# Side-chain swaps in a nanobody modelled against an Arcanobacterium DUF7455 protein

The starting design is a 125-residue nanobody (VHH) that meets its target, a DUF7455 domain-containing protein from Arcanobacterium, mainly through CDR3. All structures here, and every gain, loss or tie, are computed rather than measured.

Target sequence: MNEKHEEFLESSNQDTYKLTTLDRCDACGAQAYVRAQMPFGVLLFCAHHAKKYQEKISQLATSVLDETYRIQA

Starting binder: QVQLQESGGGLVQPGGSLRLSCAASGFTFSDNASGWFRQAPGKEREFVAASYSSDGVTNYADSVKGRFTISTDNAKNTVYLQMNSLNSGDTAVYYCAAPDSSKSLISMFLSPMYWGQGTQVTVSS

Numbering is sequential along each chain, not by an antibody scheme. Binder CDR3 lies across the target's strands and a helix, while residues from all three CDRs surround Phe40 in a target loop. In the binder framework, Phe37 touches target Leu60, and Phe47 touches target Pro39 and Thr62. Binder Asn59 hydrogen-bonds to the backbone of target Pro39. Each trial alters the current lead, initially this design.

## Trial 1

Ala50→Pro + Ser51→Gln + Phe109→Arg alters two CDR2 residues beside target Phe40, and a CDR3 ring contacting target Met38, Leu43, Phe45, Tyr53, Lys56 and Ile57. The variant is predicted to engage the target far less strongly than the current lead. No reliable pose emerges. Burying a charge or distorting CDR2 with proline could be responsible, but this trial cannot separate them.

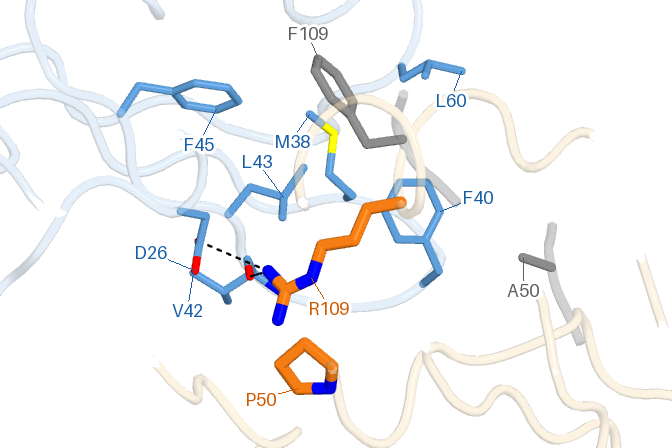
Phe109→Arg and Ala50→Pro near target Met38, Phe40, Leu43 and Phe45, with old side chains gray, new ones orange and target residues blue. The close-ups each come from a single predicted structure, whose polar contacts are dashed; the text counts only contacts that most of the models share.

## Trial 2

Phe109→Tyr adds a hydroxyl to the same ring, in a largely hydrophobic patch between the target's strands and helix. Predicted affinity stands below that of the current lead. The placement is uncertain; the hydroxyl may lack room or a hydrogen-bonding partner.

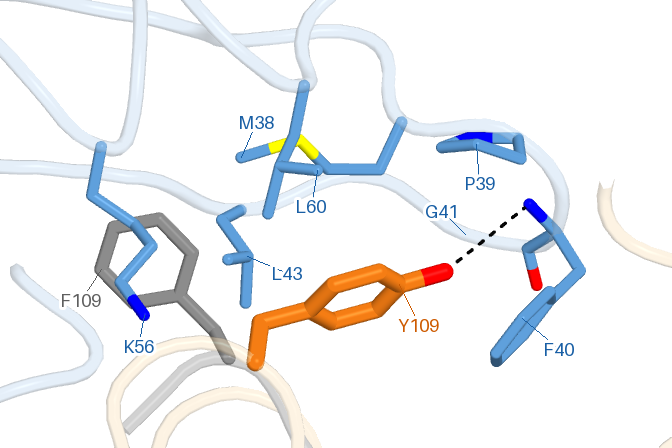
Phe109→Tyr with target Met38, Leu43, Lys56 and Leu60.

## Trial 3

Ile106→Leu moves the branch of a CDR3 side chain resting on target Asp26 and Leu43. It is likely neutral for binding, and the lead is unchanged. Leucine touches target Ala27 instead, perhaps a roughly even trade.

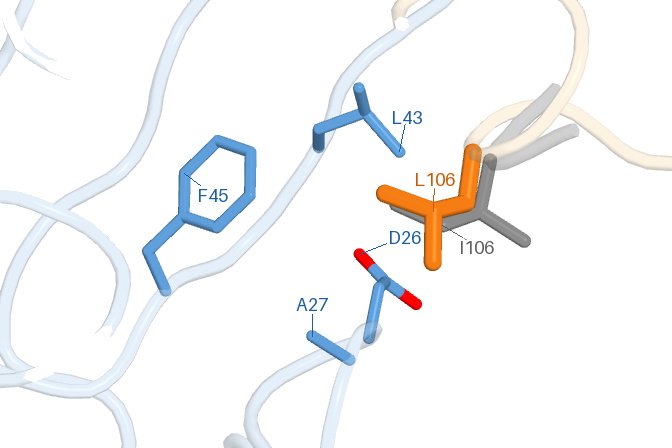
Ile106→Leu with target Asp26, Ala27, Leu43 and Phe45.

## Trial 4

Ser34→Gln + Met108→Ile + Ser111→Trp changes a CDR1 residue grazing target Phe40, a CDR3 residue packed against that ring, and another whose backbone hydrogen-bonds to target Lys56. With these swaps, predicted affinity falls sharply. The model finds no dependable pose. Added bulk could crowd the interface, though no single swap can be blamed.

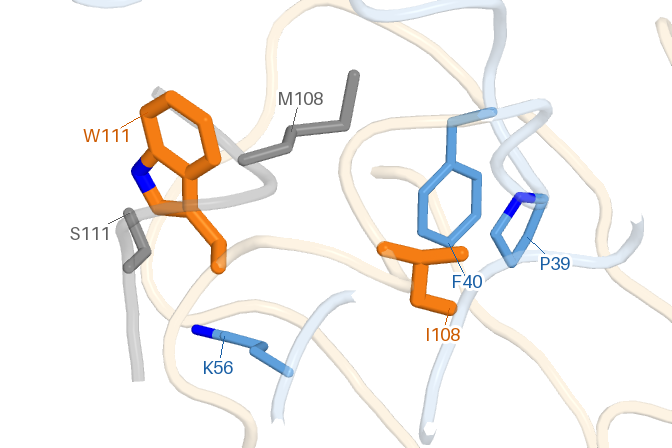
Ser111→Trp and Met108→Ile, overlaid on the lead's pose, with target Pro39, Phe40 and Lys56.

## Trial 5

Phe109→Leu puts a smaller aliphatic group into the patch around target Met38, Phe45 and Tyr53. Binding is probably looser than the current lead's, and the pose is unresolved. Since tyrosine also fares worse, the site seems to need phenylalanine's particular size and nonpolar face.

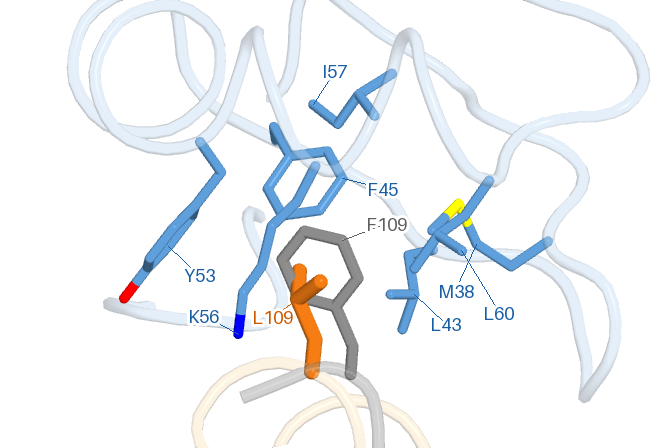
Phe109→Leu with target Met38, Leu43, Phe45, Tyr53 and Ile57.

## Trial 6

Phe109→Arg, now alone, replaces the ring in that patch with a flexible, charged side chain. The variant is predicted to engage the target much less strongly than the current lead. No trustworthy pose forms. Positive charge is probably costly among nonpolar groups and beside target Lys56, and this swap could suffice to explain trial 1.

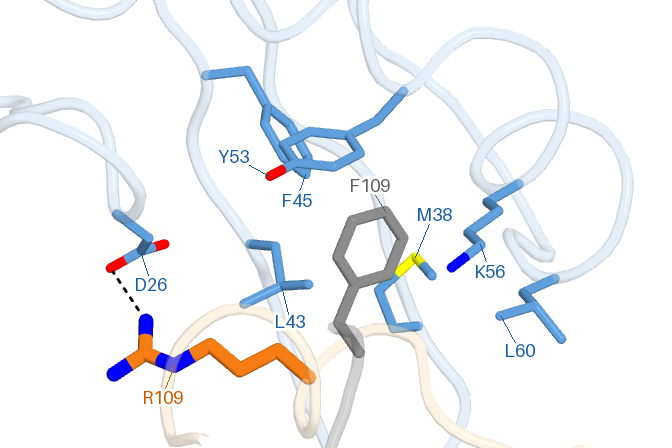
Phe109→Arg with target Met38, Leu43, Phe45, Tyr53 and Lys56.

## Trial 7

Pro99→Val replaces a proline at the base of CDR3 that leans on target Phe40. Predicted affinity stands above that of the current lead, so the swap is kept. Valine makes no lasting target contact, but binder Ile106 gains target Ala27 and Phe45. Releasing proline's backbone constraint may let the loop settle better.

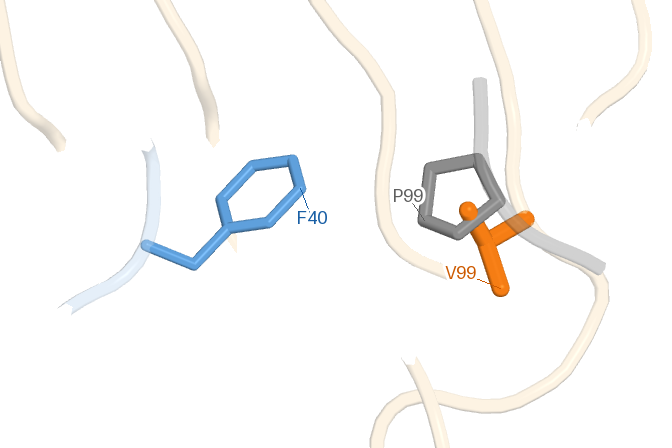
Pro99→Val with target Phe40.

## Trial 8

Tyr52→Phe + Leu105→Ile + Leu110→Ile makes three conservative changes. In CDR2, Tyr52 packs against target Phe40 and hydrogen-bonds to its backbone; in CDR3, Leu105 lies along target Phe40 to Leu43, and Leu110 meets target Tyr53. The set is likely very detrimental to binding. Without a credible pose, the missing hydroxyl cannot be weighed against the altered branching.

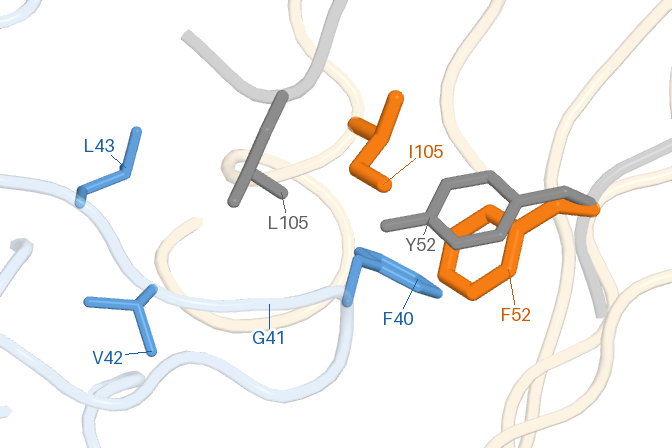
Leu105→Ile and Tyr52→Phe, overlaid on the lead's pose, with target Phe40, Gly41, Val42 and Leu43.

## Trial 9

Tyr52→Leu removes both the ring and the hydroxyl that meet target Phe40. Predicted affinity rises, and this variant becomes the current lead. Leucine still touches that residue, while binder Val57 and Asn59 gain packing against target Phe40 and Pro39, respectively. The smaller side chain may let CDR2 sit closer, outweighing the lost hydrogen bond.

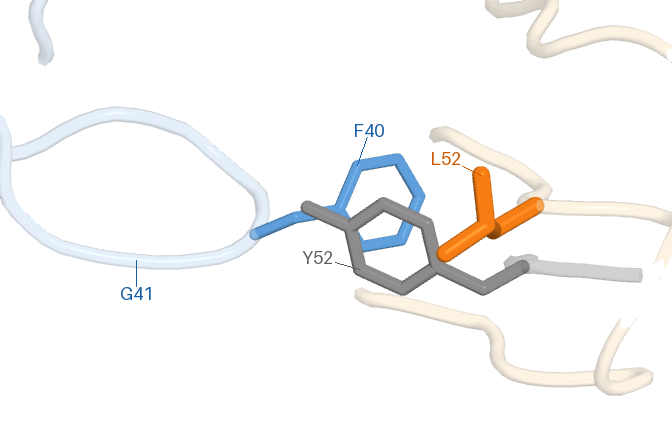
Tyr52→Leu with target Phe40 and Gly41.

## Trial 10

Ile106→Leu revisits the contact with target Asp26 and Leu43, now alongside binder Val99 and Leu52. Binding is probably far looser than the current lead's. Leucine touches target Asp26 and Ala27 but loses Leu43, and binder Val57 leaves target Phe40. The contrast with trial 3 suggests dependence on the surrounding design, though the contacts do not explain so large a drop.

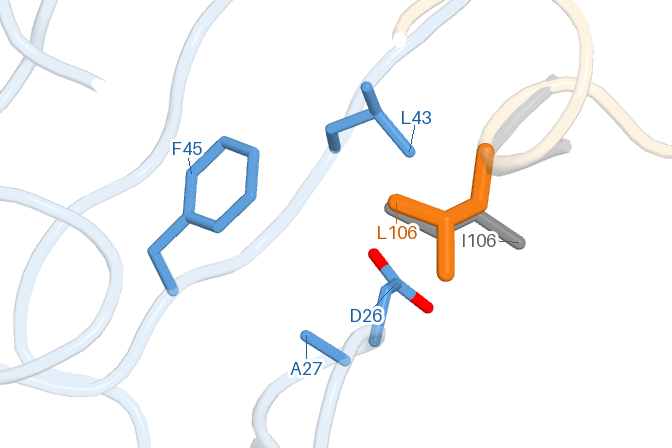
Ile106→Leu with target Asp26, Ala27, Leu43 and Phe45.

## Trial 11

Thr28→Ser + Ser111→Ala + Met113→Trp changes a CDR1 residue with no stable target contact, the residue bonded to target Lys56, and a CDR3 residue touching target Leu60. The variant is predicted to engage about as strongly as the current lead and is not adopted. Alanine keeps the backbone bond, and tryptophan keeps the contact with target Leu60. Binder Met108 gains packing on target Phe40 and binder Leu110 a backbone bond to target Lys56, perhaps offsetting the loss of CDR2's recently gained contacts.

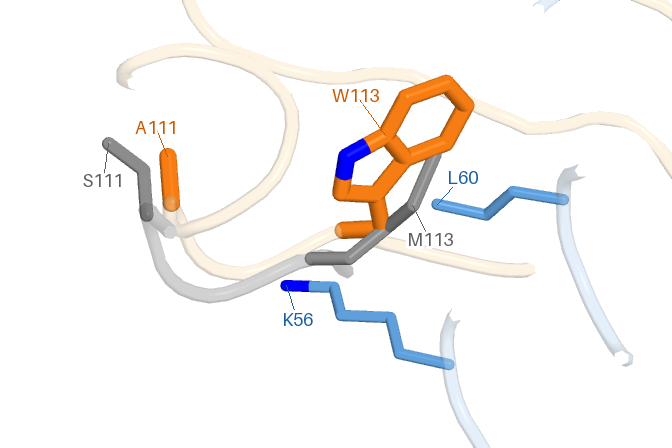
Met113→Trp and Ser111→Ala with target Lys56 and Leu60.

## Trial 12

Leu110→Trp enlarges the CDR3 side chain resting on Tyr53 in the target helix. Predicted affinity stands far below that of the current lead. The binder cannot be placed with confidence; the indole may be too bulky here.

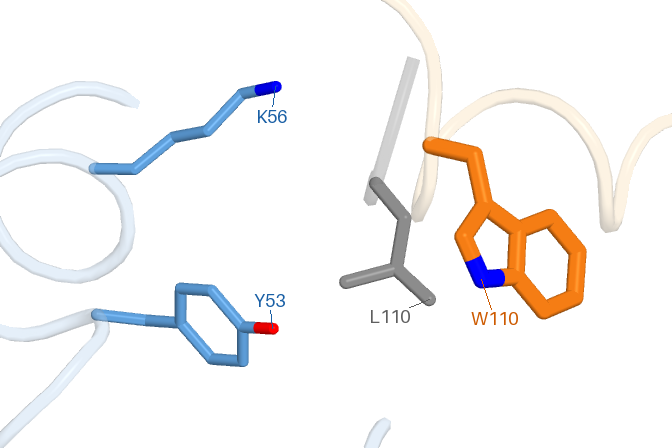
Leu110→Trp, overlaid on the lead's pose, with target Tyr53 and Lys56.

## Trial 13

Ala33→Gly removes a CDR1 methyl group that has no consistent target contact in the current lead. It is likely strongly detrimental to binding. Glycine makes no steady contact either, so the contacts offer no explanation; added loop flexibility is one possibility.

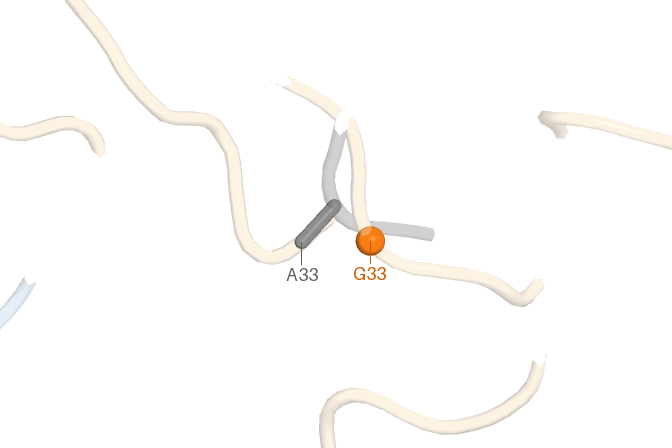
Ala33→Gly, with no target residue near enough to draw.

## Trial 14

Ala33→Gly + Ser53→Glu + Met113→Trp changes two residues lacking steady target contacts, in CDR1 and CDR2, and the methionine on target Leu60. Predicted affinity rises, and all three swaps carry forward.

Trp113 now spans target Pro39, Phe40 and Leu60, Gly33 grazes target Phe40, and Glu53 stays clear of the target. Binder Ala50 gains target Pro39, and binder Val99 and Met108 gain target Phe40, although binder Val57 and Asn59 lose their packing. Glycine may make room for this rearrangement. No swap earns sole credit: Gly33 alone was unfavorable, and Trp113 brought no net gain in trial 11.

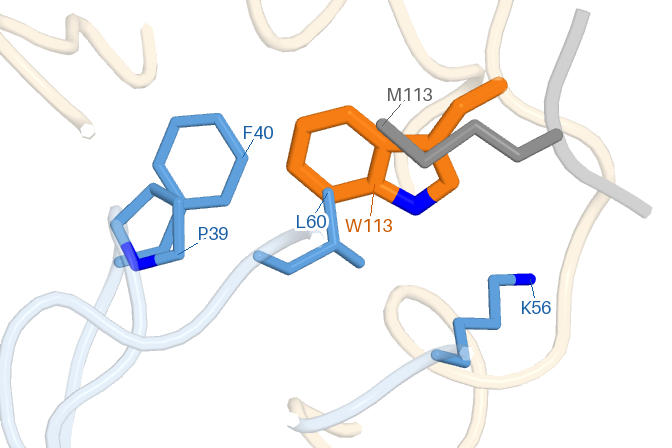
Met113→Trp with target Pro39, Phe40, Lys56 and Leu60.

## Trial 15

Ala50→Val enlarges a CDR2 side chain against target Pro39 and Phe40. Binding is probably looser than the current lead's. Valine retains only target Pro39, which binder Trp113 no longer touches, suggesting that extra bulk crowds this corner.

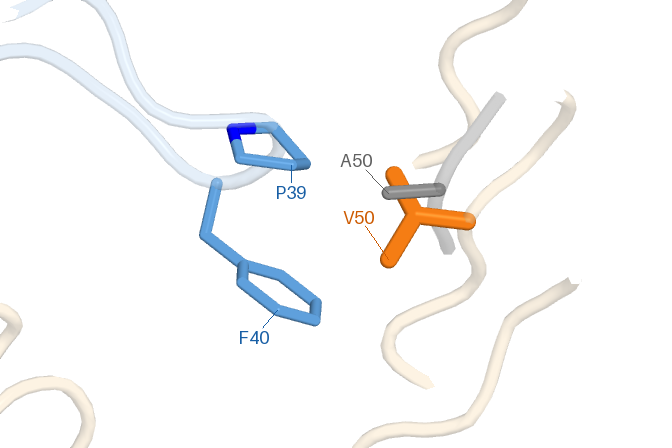
Ala50→Val with target Pro39 and Phe40.

## Trial 16

Ser51→Ala removes the hydroxyl from a CDR2 residue brushing target Phe40. The variant is predicted to engage about as strongly as the current lead, which stays in place. Alanine makes the same marginal contact, so the hydroxyl seems to contribute little.

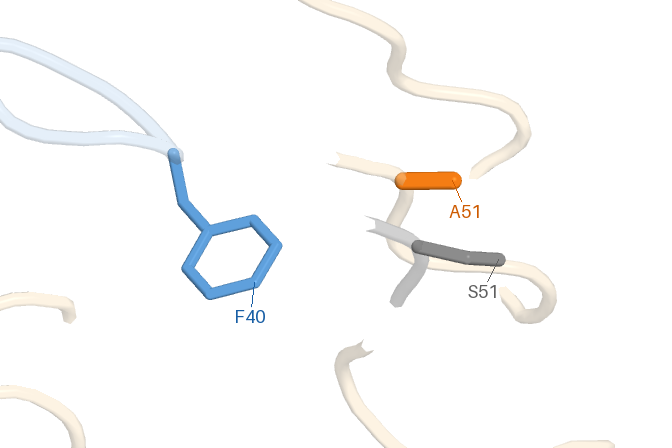
Ser51→Ala with target Phe40.

## Trial 17

Ser111→Tyr puts a ring on the residue whose backbone bonds to target Lys56. Predicted affinity stands below that of the current lead. The bond survives, leaving the decline unexplained by contacts; the ring may add bulk without useful packing.

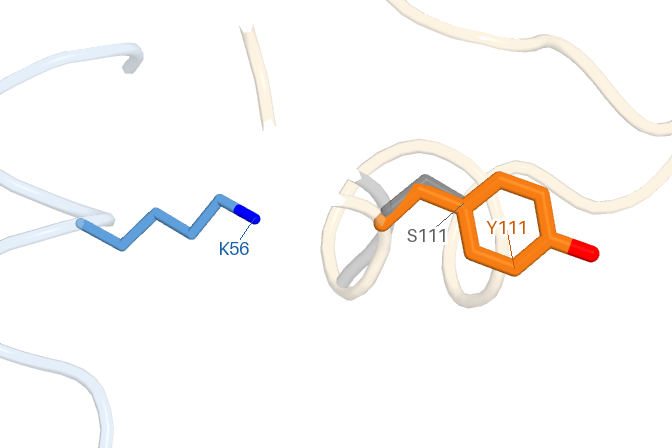
Ser111→Tyr with target Lys56.

## Trial 18

Leu52→Met + Leu110→Asn + Ser111→Asn alters a contact with target Phe40, the packing on target Tyr53, and two residues with backbone bonds to target Lys56. The set is likely very detrimental to binding. Met52 and Asn111 keep their contacts, but Asn110 only skims target Tyr53 and Lys56, and binder Trp113 loses target Pro39. Lost nonpolar packing at 110 is a plausible cause, though not isolated.

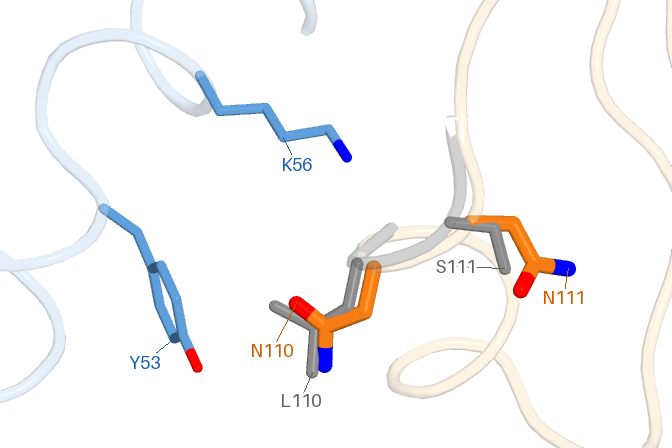
Leu110→Asn and Ser111→Asn with target Tyr53 and Lys56.

## Final design and target preferences

The best design comes from trial 14 and carries Ala33→Gly + Tyr52→Leu + Ser53→Glu + Pro99→Val + Met113→Trp. It has a confidently modelled interface and is predicted to bind far better than the start.

Final binder: QVQLQESGGGLVQPGGSLRLSCAASGFTFSDNGSGWFRQAPGKEREFVAASLESDGVTNYADSVKGRFTISTDNAKNTVYLQMNSLNSGDTAVYYCAAVDSSKSLISMFLSPWYWGQGTQVTVSS

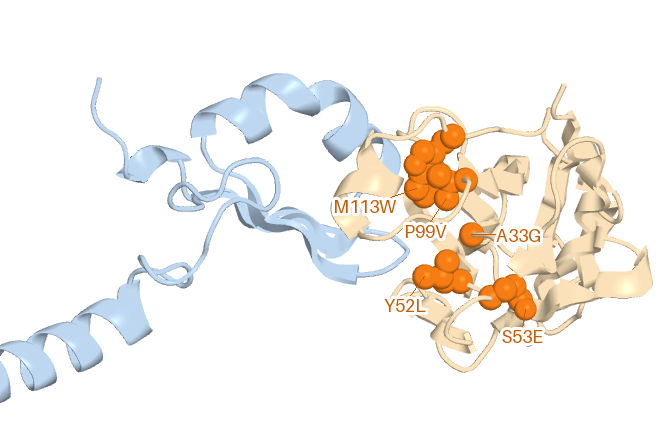
The whole final complex, with the target pale blue, the binder pale orange and side chains that differ from the start as orange spheres.

The predictions favor a closely fitted, mostly nonpolar interface. Binder position 109 calls for phenylalanine, rather than tyrosine, leucine or arginine, in the patch around target Met38, Leu43, Phe45, Tyr53 and Ile57. Beside it, the models prefer isoleucine at 106 on the target's strands, leucine at 110 on its helix, and a small residue at 111, with the backbone at 109 to 111 bonding to target Lys56.

Around target Pro39 and Phe40, they favor a small binder residue at 50, leucine over tyrosine at 52 and valine over proline at 99, with Leu105 and Met108 retained. Binder Trp113 bridges this loop and target Leu60, but showed a predicted gain only together with Gly33 and Glu53. The predictions argue against charge at 109, extra bulk at 50, 110 or 111, and glycine at 33 on its own.